# Designing a minibinder against Francisella EngB

The site on EngB, a probable GTP-binding protein from Francisella tularensis subsp. holarctica, posed a problem of mixed chemistry. Its largely helical surface set aromatic and aliphatic side chains among charged and polar ones, so a binder had to cover the greasy parts without leaving polar groups buried and unpaired. All structures and outcomes here are model predictions, plausible but untested by experiment.

Target sequence: MNYSKAKYIMGAAKVSQLPEDTGVEVAFAGRSNAGKSSALNTLTDQKGLARVSKTPGRTQLINLFDLGNNNRLVDLPGYGYAKVSESIKRQWQSEMENYLTSRKCLNGIVLLVDSRHELKEFDSLMIEMAISFDLNLHILLTKADKLNNKERAQANRMIESFLKTFVSTDKISYQLFSSLTKMGLDKFKEKLDTWYQ

Starting minibinder sequence: IEELIRELLEHLRRHDPEHGRHFEAFVRRERARAGGSEAKLIRYVIVFTMFVGLMQPSARIRAEARRIRRRLRRLLAQH

The two are predicted to dock like this:
Amino acid sequence: MNYSKAKYIMGAAKVSQLPEDTGVEVAFAGRSNAGKSSALNTLTDQKGLARVSKTPGRTQLINLFDLGNNNRLVDLPGYGYAKVSESIKRQWQSEMENYLTSRKCLNGIVLLVDSRHELKEFDSLMIEMAISFDLNLHILLTKADKLNNKERAQANRMIESFLKTFVSTDKISYQLFSSLTKMGLDKFKEKLDTWYQ
Amino acid sequence: IEELIRELLEHLRRHDPEHGRHFEAFVRRERARAGGSEAKLIRYVIVFTMFVGLMQPSARIRAEARRIRRRLRRLLAQH
Repeated sequence: MNYSKAKYIMGAAKVSQLPEDTGVEVAFAGRSNAGKSSALNTLTDQKGLARVSKTPGRTQLINLFDLGNNNRLVDLPGYGYAKVSESIKRQWQSEMENYLTSRKCLNGIVLLVDSRHELKEFDSLMIEMAISFDLNLHILLTKADKLNNKERAQANRMIESFLKTFVSTDKISYQLFSSLTKMGLDKFKEKLDTWYQ
Repeated sequence: IEELIRELLEHLRRHDPEHGRHFEAFVRRERARAGGSEAKLIRYVIVFTMFVGLMQPSARIRAEARRIRRRLRRLLAQH
């Protein structure tokens, strides 16, 4: 796959506005400060690609990017970002629920986790959801350039220990990653290539 | 699955009626989408309880959603 050819398609407020539910989608999820925008920009080698999701008035959109051959990148809005009205929050929740329950072409989730912190409830819930749906999930332990070797080992053990609490985690994988140094970028591309058609 | 849906709905109606109405509408929609599959409906309700955990300001409601989610996962494992 050539991720540098990614092109913005649309921002959708509702799942009903998305393209036909065919081909393959991979969704990016994470807390607003986990490095999702940087990871998308690094993966695609396009500085402006993730900027659309941060445009005022568009922070709650599902942003889609075309990869060709009916493959798409999906940038899900992060949670915990700037204050919005309660009605916008409820609509966001409703549409995220709908995306995860209805979108059949969703083949995998890339979950951004800040490697310097413990798993947050969002991270744990996304992993549980992927296991429950038998869905591919790949964890990027981001900002790994800020860790020494001991801290990197601890970050890996954190994920390993959490996954051991489940009977089967065959479709769950994880790696260290740095957008700044591009640590793990080739491995990340190789993983994504296995999910796309 | 019906007992767990009722428990969560009653809890939401008591403590956050607007969220209760949202859950009721969600279940109606997802029941139709599940096409009679109990396993699919269980998975859909698990997603709802996940978002309760993320978005609900009430610790009481979040705790109830977590309790329901654990029971839903056990029920799903029997399928």

The starting design met the target mainly through its second and third helices. Every mutation was in the binder, and each variant was built on and compared with the baseline, the best design up to that point.

## 1. Arg43Val, Tyr44His and Val47Leu

In the third helix, Arg43 lay against target Phe133, Tyr44 against Thr101, and Val47 against Glu97, Leu100, Thr101 and Phe133. Replacing them was predicted to be harmless but no gain, and the baseline stayed. All three new side chains touched Phe133, so this hydrophobic patch probably remained adequately covered.

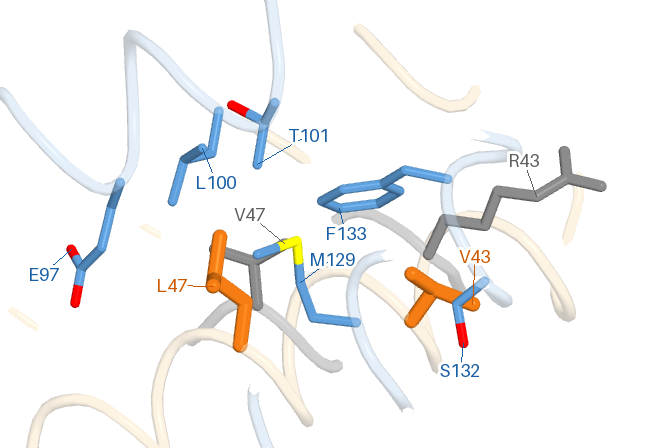
Val47Leu and Arg43Val near target Leu100, Thr101 and Phe133, with old side chains gray, new ones orange and target residues blue. Each close-up shows one of several predicted models, with close polar atoms joined by dashes; a bond that most other predictions lack is treated as absent in the text.

## 2. His19Phe, Phe26Met and Val47Asn

His19 hydrogen-bonded to target Gln93, Phe26 rested on Glu97, and Val47 sat by Leu100 and Phe133. Predicted affinity was lower, and the variant could not be placed reliably on the target. Losing a hydrogen-bonding group or putting an amide on a greasy patch could each have contributed.

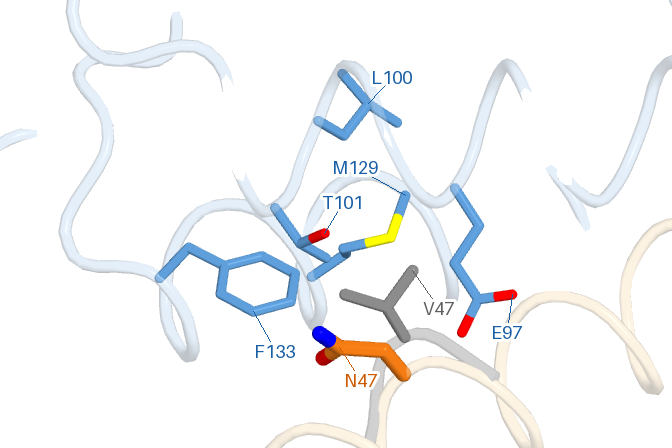
Val47Asn with target Glu97, Leu100, Thr101 and Phe133.

## 3. Glu18Asp, Glu30Ile and Val47Ala

Glu18 formed a salt bridge with target Arg90, Glu30 hydrogen-bonded to Thr101, and Val47 covered the neighboring patch. Predicted affinity was about unchanged, so the baseline stood. The replacements only grazed the target, but binder Tyr44 gained contact with Ser132 and Phe133, and binder Arg33 bonded to the Thr101 backbone, perhaps compensating.

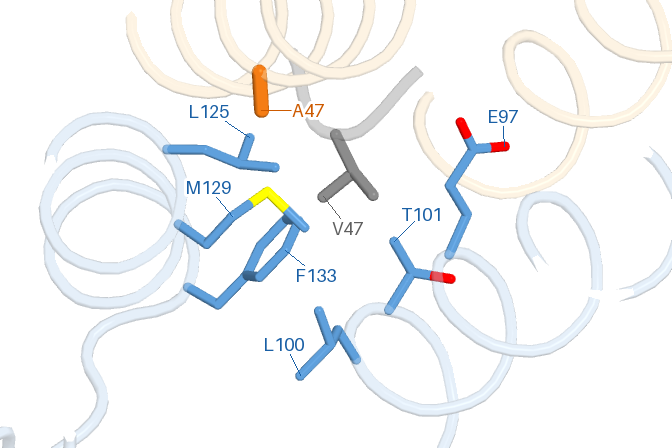
Val47Ala with target Leu100, Leu125, Met129 and Phe133.

## 4. Arg33Phe

Arg33, in the second helix, hydrogen-bonded to target Asn98 and leaned on Ser102. This single mutation was predicted to be harmful and left the binding arrangement uncertain. A phenyl ring cannot donate hydrogen bonds, which probably made it a poor match for this polar edge.

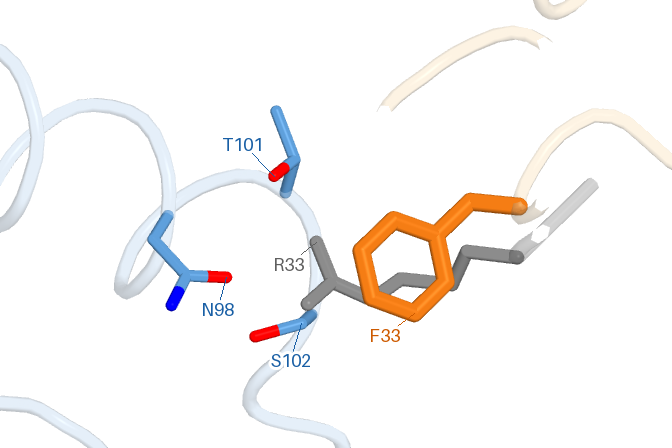
Arg33Phe with target Asn98, Thr101 and Ser102.

## 5. Glu18Gln, Arg43Thr, Tyr44Asn and Phe51Arg

Glu18 paired with target Arg90, while Arg43 and Tyr44 touched Phe133 and Thr101, respectively. Phe51 nestled among target Trp92, Gln93, Met96, Glu97 and Leu100. Predicted affinity fell sharply, and no dependable complex emerged. Burying a charge at position 51 was a likely cause, though the other mutations also gave up an ion pair and packing surface.

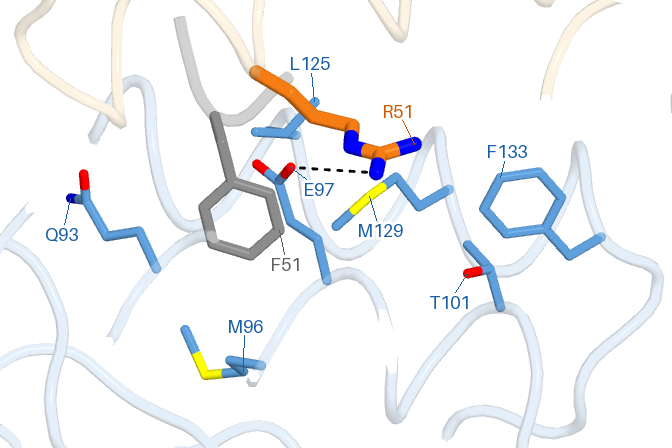
Phe51Arg with target Gln93, Met96, Glu97 and Leu125.

## 6. Glu30Ala, Ile46Val, Val47Asn and Phe51Arg

Glu30 bonded to target Thr101, Ile46 brushed Ser132, and Val47 and Phe51 shared Glu97 and Leu100. The combination was predicted to be very harmful, again without a trustworthy placement. Asn47 and Arg51 had each appeared in an earlier unfavorable variant, suggesting that the middle of the third helix resisted polar groups, although neither was tested alone.

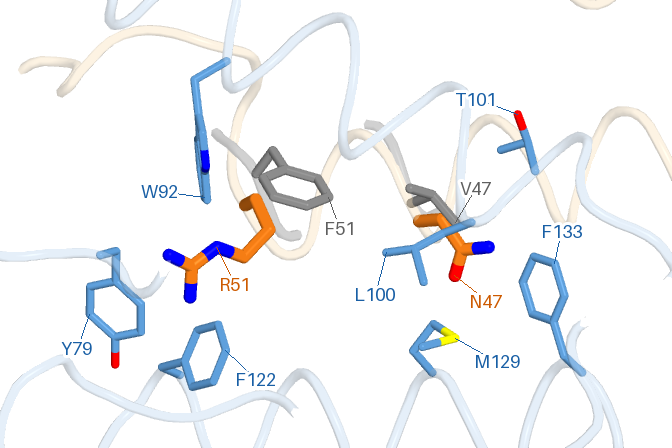
Phe51Arg and Val47Asn, laid onto the earlier design's pose, with target Trp92, Leu100, Met129 and Phe133.

## 7. His19Gln

His19 supplied a hydrogen bond to target Gln93. With glutamine there, predicted affinity was higher, and the variant became the baseline. Gln19 kept the same partner, so the contacts alone did not explain the gain. A flexible amide may have made the bond with better geometry.

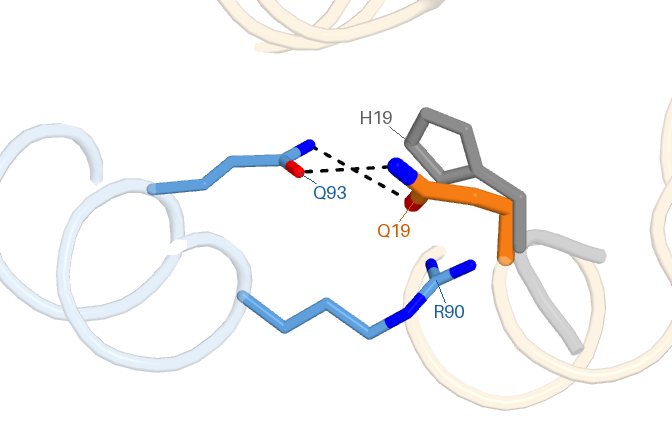
His19Gln with target Arg90 and Gln93.

## 8. His22Met

His22 touched target Ser94 and hydrogen-bonded to Glu97. Methionine was predicted to be harmful here and was not kept. It lay against Arg90 and Gln93 instead, while binder Leu54 and Leu76 lost contact with target Leu125 and Ser132, respectively. In this setting, the new packing apparently did not repay the lost hydrogen bond.

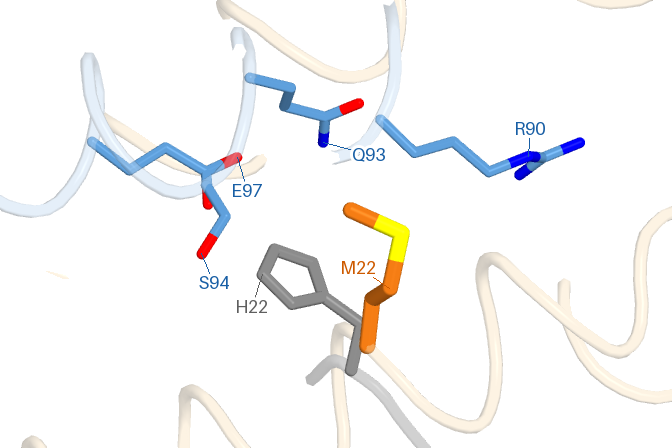
His22Met with target Arg90, Gln93, Ser94 and Glu97.

## 9. Phe51Leu

Phe51 spanned the target surface from Trp92 to Leu100. Shortening it to leucine lowered predicted affinity. Leu51 retained the other neighbors but no longer reached Leu100, and binder Leu76 left target Ser132. With the surrounding binder residues unchanged, the smaller side chain probably left space unfilled.

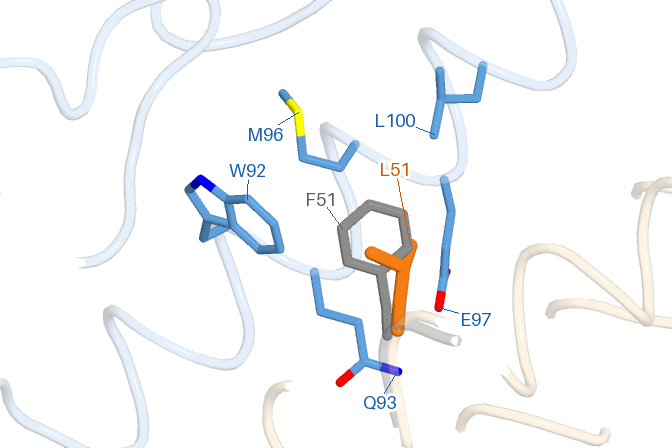
Phe51Leu with target Trp92, Met96 and Leu100.

## 10. Phe26Tyr, Phe51Leu and Leu76Phe

Phe26 rested on target Glu97, Phe51 reached Trp92 and Leu100, and Leu76, in the fourth helix, touched Ser132. Together the mutations were predicted to be strongly harmful. Tyr26 stayed on Glu97, but Leu51 missed both Trp92 and Leu100, and Phe76 found no lasting partner. Thinner packing was a plausible cause.

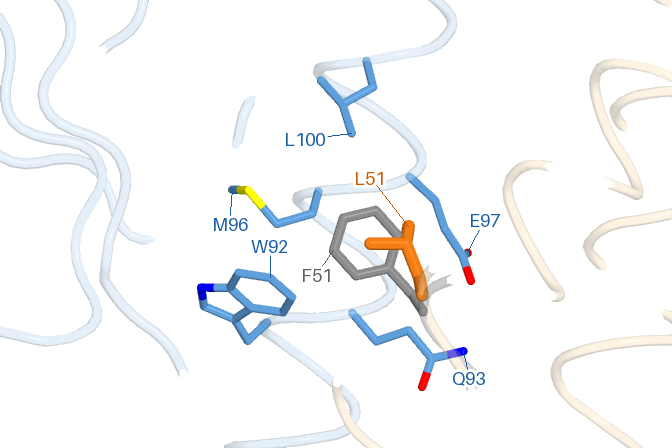
Phe51Leu with target Trp92, Gln93, Met96 and Leu100.

## 11. Tyr44Lys

In this baseline, Tyr44 lay across target Thr101 and Phe133. Predicted affinity was much lower with lysine. Lys44 kept only Thr101, and binder Glu30 and Arg33 both lost their hydrogen bonds to that residue. A flat ring, which histidine had also offered, probably suited Phe133 and supported the nearby polar contacts better than a flexible, charged chain.

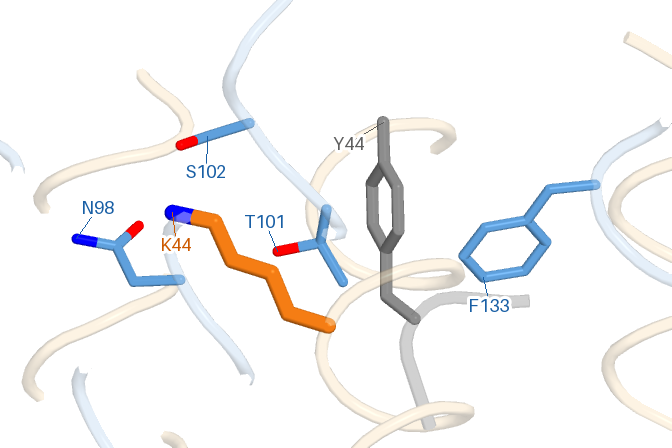
Tyr44Lys with target Thr101 and Phe133.

## 12. Asp16Tyr, Phe26Val, Arg43Trp and Phe48Gln

Asp16, in a loop, formed a salt bridge with target Arg90. Phe26 and Phe48 lay on Glu97, and Arg43 touched Phe133 and bonded to the Ser132 backbone. The set was predicted to be severely harmful and gave no convincing docking arrangement. Charge pairing and aromatic packing were removed together, so no single cause could be assigned.

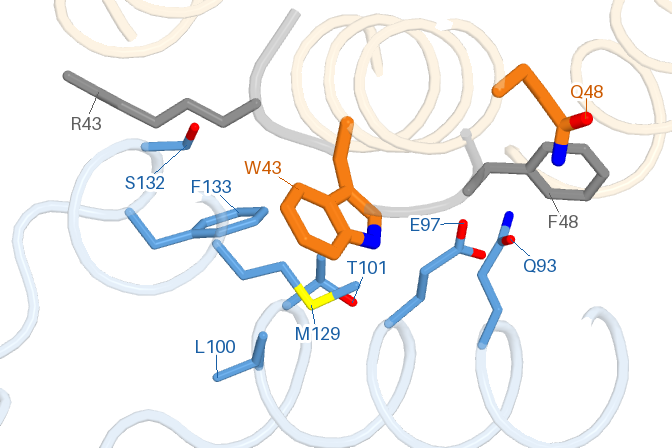
Arg43Trp and Phe48Gln with target Glu97, Ser132 and Phe133.

## 13. His22Met, Phe26Tyr and Glu30Met

Along one face of the second helix, His22 bonded to target Glu97, Phe26 packed against it, and Glu30 bonded to Thr101. Predicted affinity rose greatly, and this variant became the baseline.

The binder shifted on the target. Met22 lay on Arg90 and Gln93, Tyr26 remained on Glu97, and Met30 covered Thr101 and Phe133. Binder Arg29 gained a salt bridge to Glu97, possibly replacing the histidine's bond and explaining why Met22 was now tolerated. Binder Arg33 moved its hydrogen bond to the Thr101 backbone, while Arg43 let go of Phe133. Hydrophobic Met30 plausibly suited Phe133, but the gain belonged to the combination.

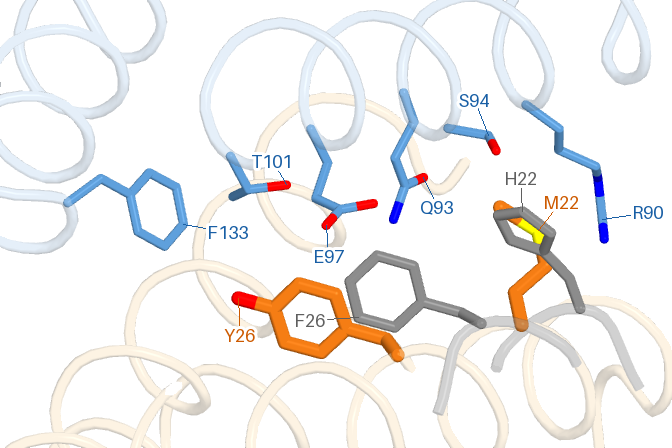
His22Met and Phe26Tyr with target Arg90, Gln93 and Glu97.

## 14. Glu18Trp, Gln19Thr, Val47Thr and Arg73Asn

Glu18 and Arg73 formed salt bridges with target Arg90 and Glu128, respectively. Gln19 bonded to Gln93, and Val47 now sat on Glu128 and Met129. This variant had far lower predicted affinity. Thr47 kept its neighbors and Trp18 still touched Arg90, but both salt bridges and the Gln93 bond disappeared. Those polar losses probably mattered, as may binder Phe51's departure from target Trp92.

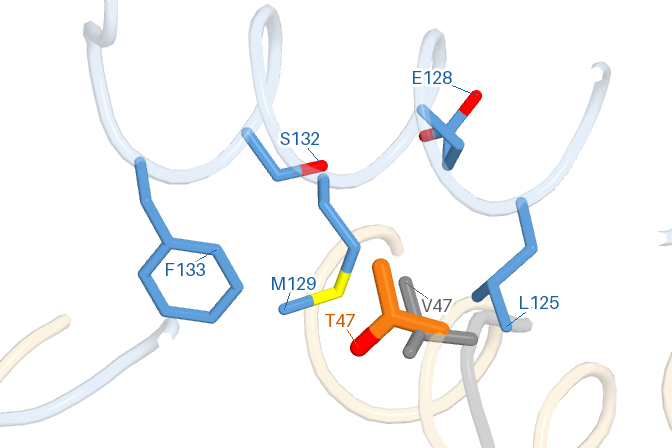
Val47Thr with target Glu128 and Met129.

## 15. Ile1Leu, Phe51Leu, Leu54Val and Met55Phe

Ile1 had no lasting target contact. Phe51 touched target Trp92, Gln93, Met96, Leu125 and Met129. Leu54 packed on Tyr79, Trp92, Glu121 and Phe122, with a backbone hydrogen bond to Tyr79, and Met55 touched Tyr79, Lys89 and Trp92. The mutations were predicted to be helpful and were carried forward as the baseline.

Leu1 stayed off the interface. Leu51 met Gln93, Glu97 and Leu125, Val54 kept the backbone bond and added Leu125, and Phe55 covered Tyr79, Gln93 and Met96. The ring at 55 seemed to take over Met96 from the ring at 51. That exchange, or the shifted pose, may explain why Leu51 was now acceptable.

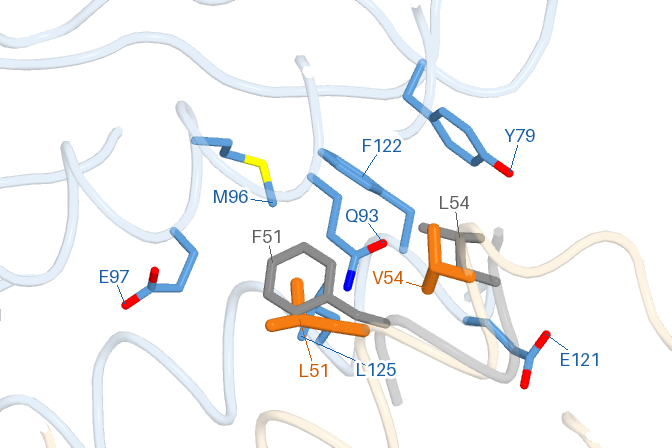
Leu54Val and Phe51Leu with target Tyr79, Gln93, Phe122 and Leu125.

## 16. Glu18Phe, Leu51Phe and Phe55Arg

Glu18 paired with target Arg90, Leu51 touched Gln93, Glu97 and Leu125, and Phe55 covered Tyr79, Gln93 and Met96. A large drop in predicted affinity followed. Phe18 touched Arg90 without a salt bridge, Arg55 made only a backbone hydrogen bond to Tyr79, and Phe51 did not recover Met96. The lost ion pair and hydrophobic cover were both likely costs.

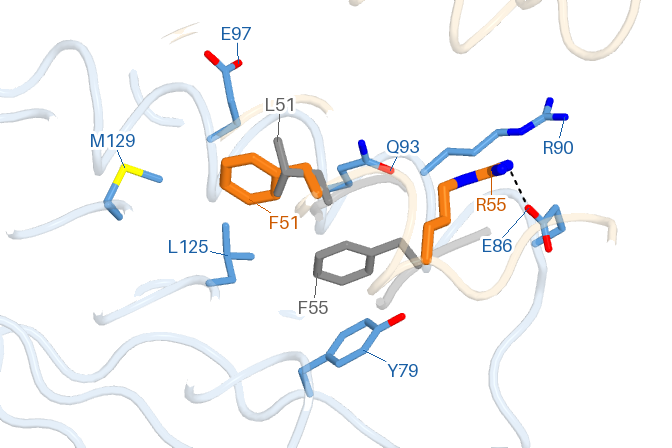
Phe55Arg and Leu51Phe with target Tyr79, Gln93, Glu97 and Leu125.

## 17. Gln19Lys, Leu51Phe, Val54Leu and Phe55Met

Gln19 bonded to target Gln93, while Leu51, Val54 and Phe55 jointly covered Tyr79, Met96, Phe122 and Leu125. Adding lysine while restoring the original trio was predicted to be very harmful. Lys19 lost the bond and brought its positive charge near Arg90. Leu54 matched the valine's contacts, but Met55 touched only Gln93. Repulsion and poorer packing probably both contributed.

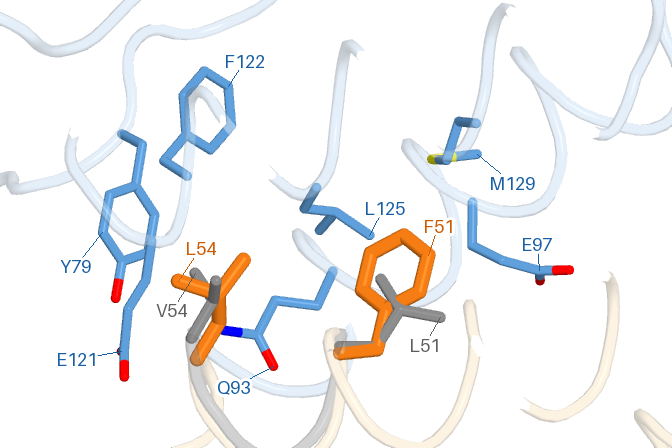
Val54Leu and Leu51Phe with target Tyr79, Phe122, Leu125 and Met129.

## What the predictions favor at this site

Variant 15 was the best design, with a confidently modelled interface and much higher predicted affinity than the start. It carried Ile1Leu, His19Gln, His22Met, Phe26Tyr, Glu30Met, Phe51Leu, Leu54Val and Met55Phe.

Final sequence: LEELIRELLEHLRRHDPEQGRMFEAYVRRMRARAGGSEAKLIRYVIVFTMLVGVFQPSARIRAEARRIRRRLRRLLAQH

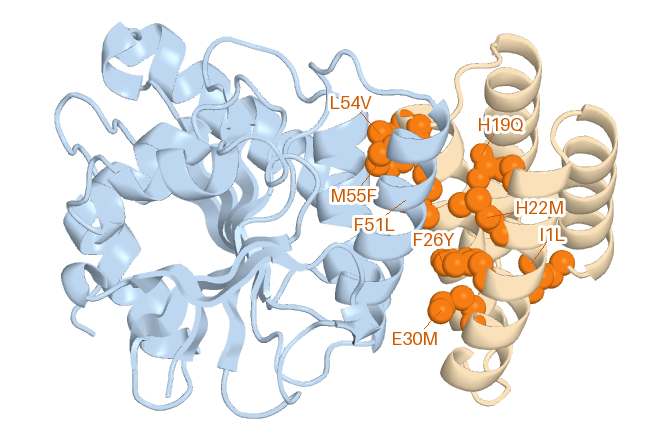
The final complex, with the target pale blue, the binder pale orange and side chains differing from the start shown as orange spheres.

The predictions favored a hydrophobic third helix, with binder Val47, Met50, Leu51, Val54 and Phe55 spread over target Tyr79, Met96, Phe122, Leu125 and Met129. Aromatic Tyr44 and nonpolar Met30 on the binder covered target Phe133. Side-chain size depended on context: Leu51 and Met22 were each unfavorable alone, yet both belonged to helpful combinations.

Around that core, the predictions favored complementary polar groups. Binder Asp16 and Glu18 paired with target Arg90, Arg29 with target Glu97, and Arg73 with target Glu128. Binder Gln19 hydrogen-bonded to target Gln93, and binder Arg33 to the target Thr101 backbone.

The clearest binder substitutions to avoid, each tested alone, were phenylalanine at 33 and lysine at 44. With less certainty, because they came in combinations, the predictions also disfavored arginine at 51 or 55, polar residues at 47, a positive charge at 19, and loss of the acids facing target Arg90.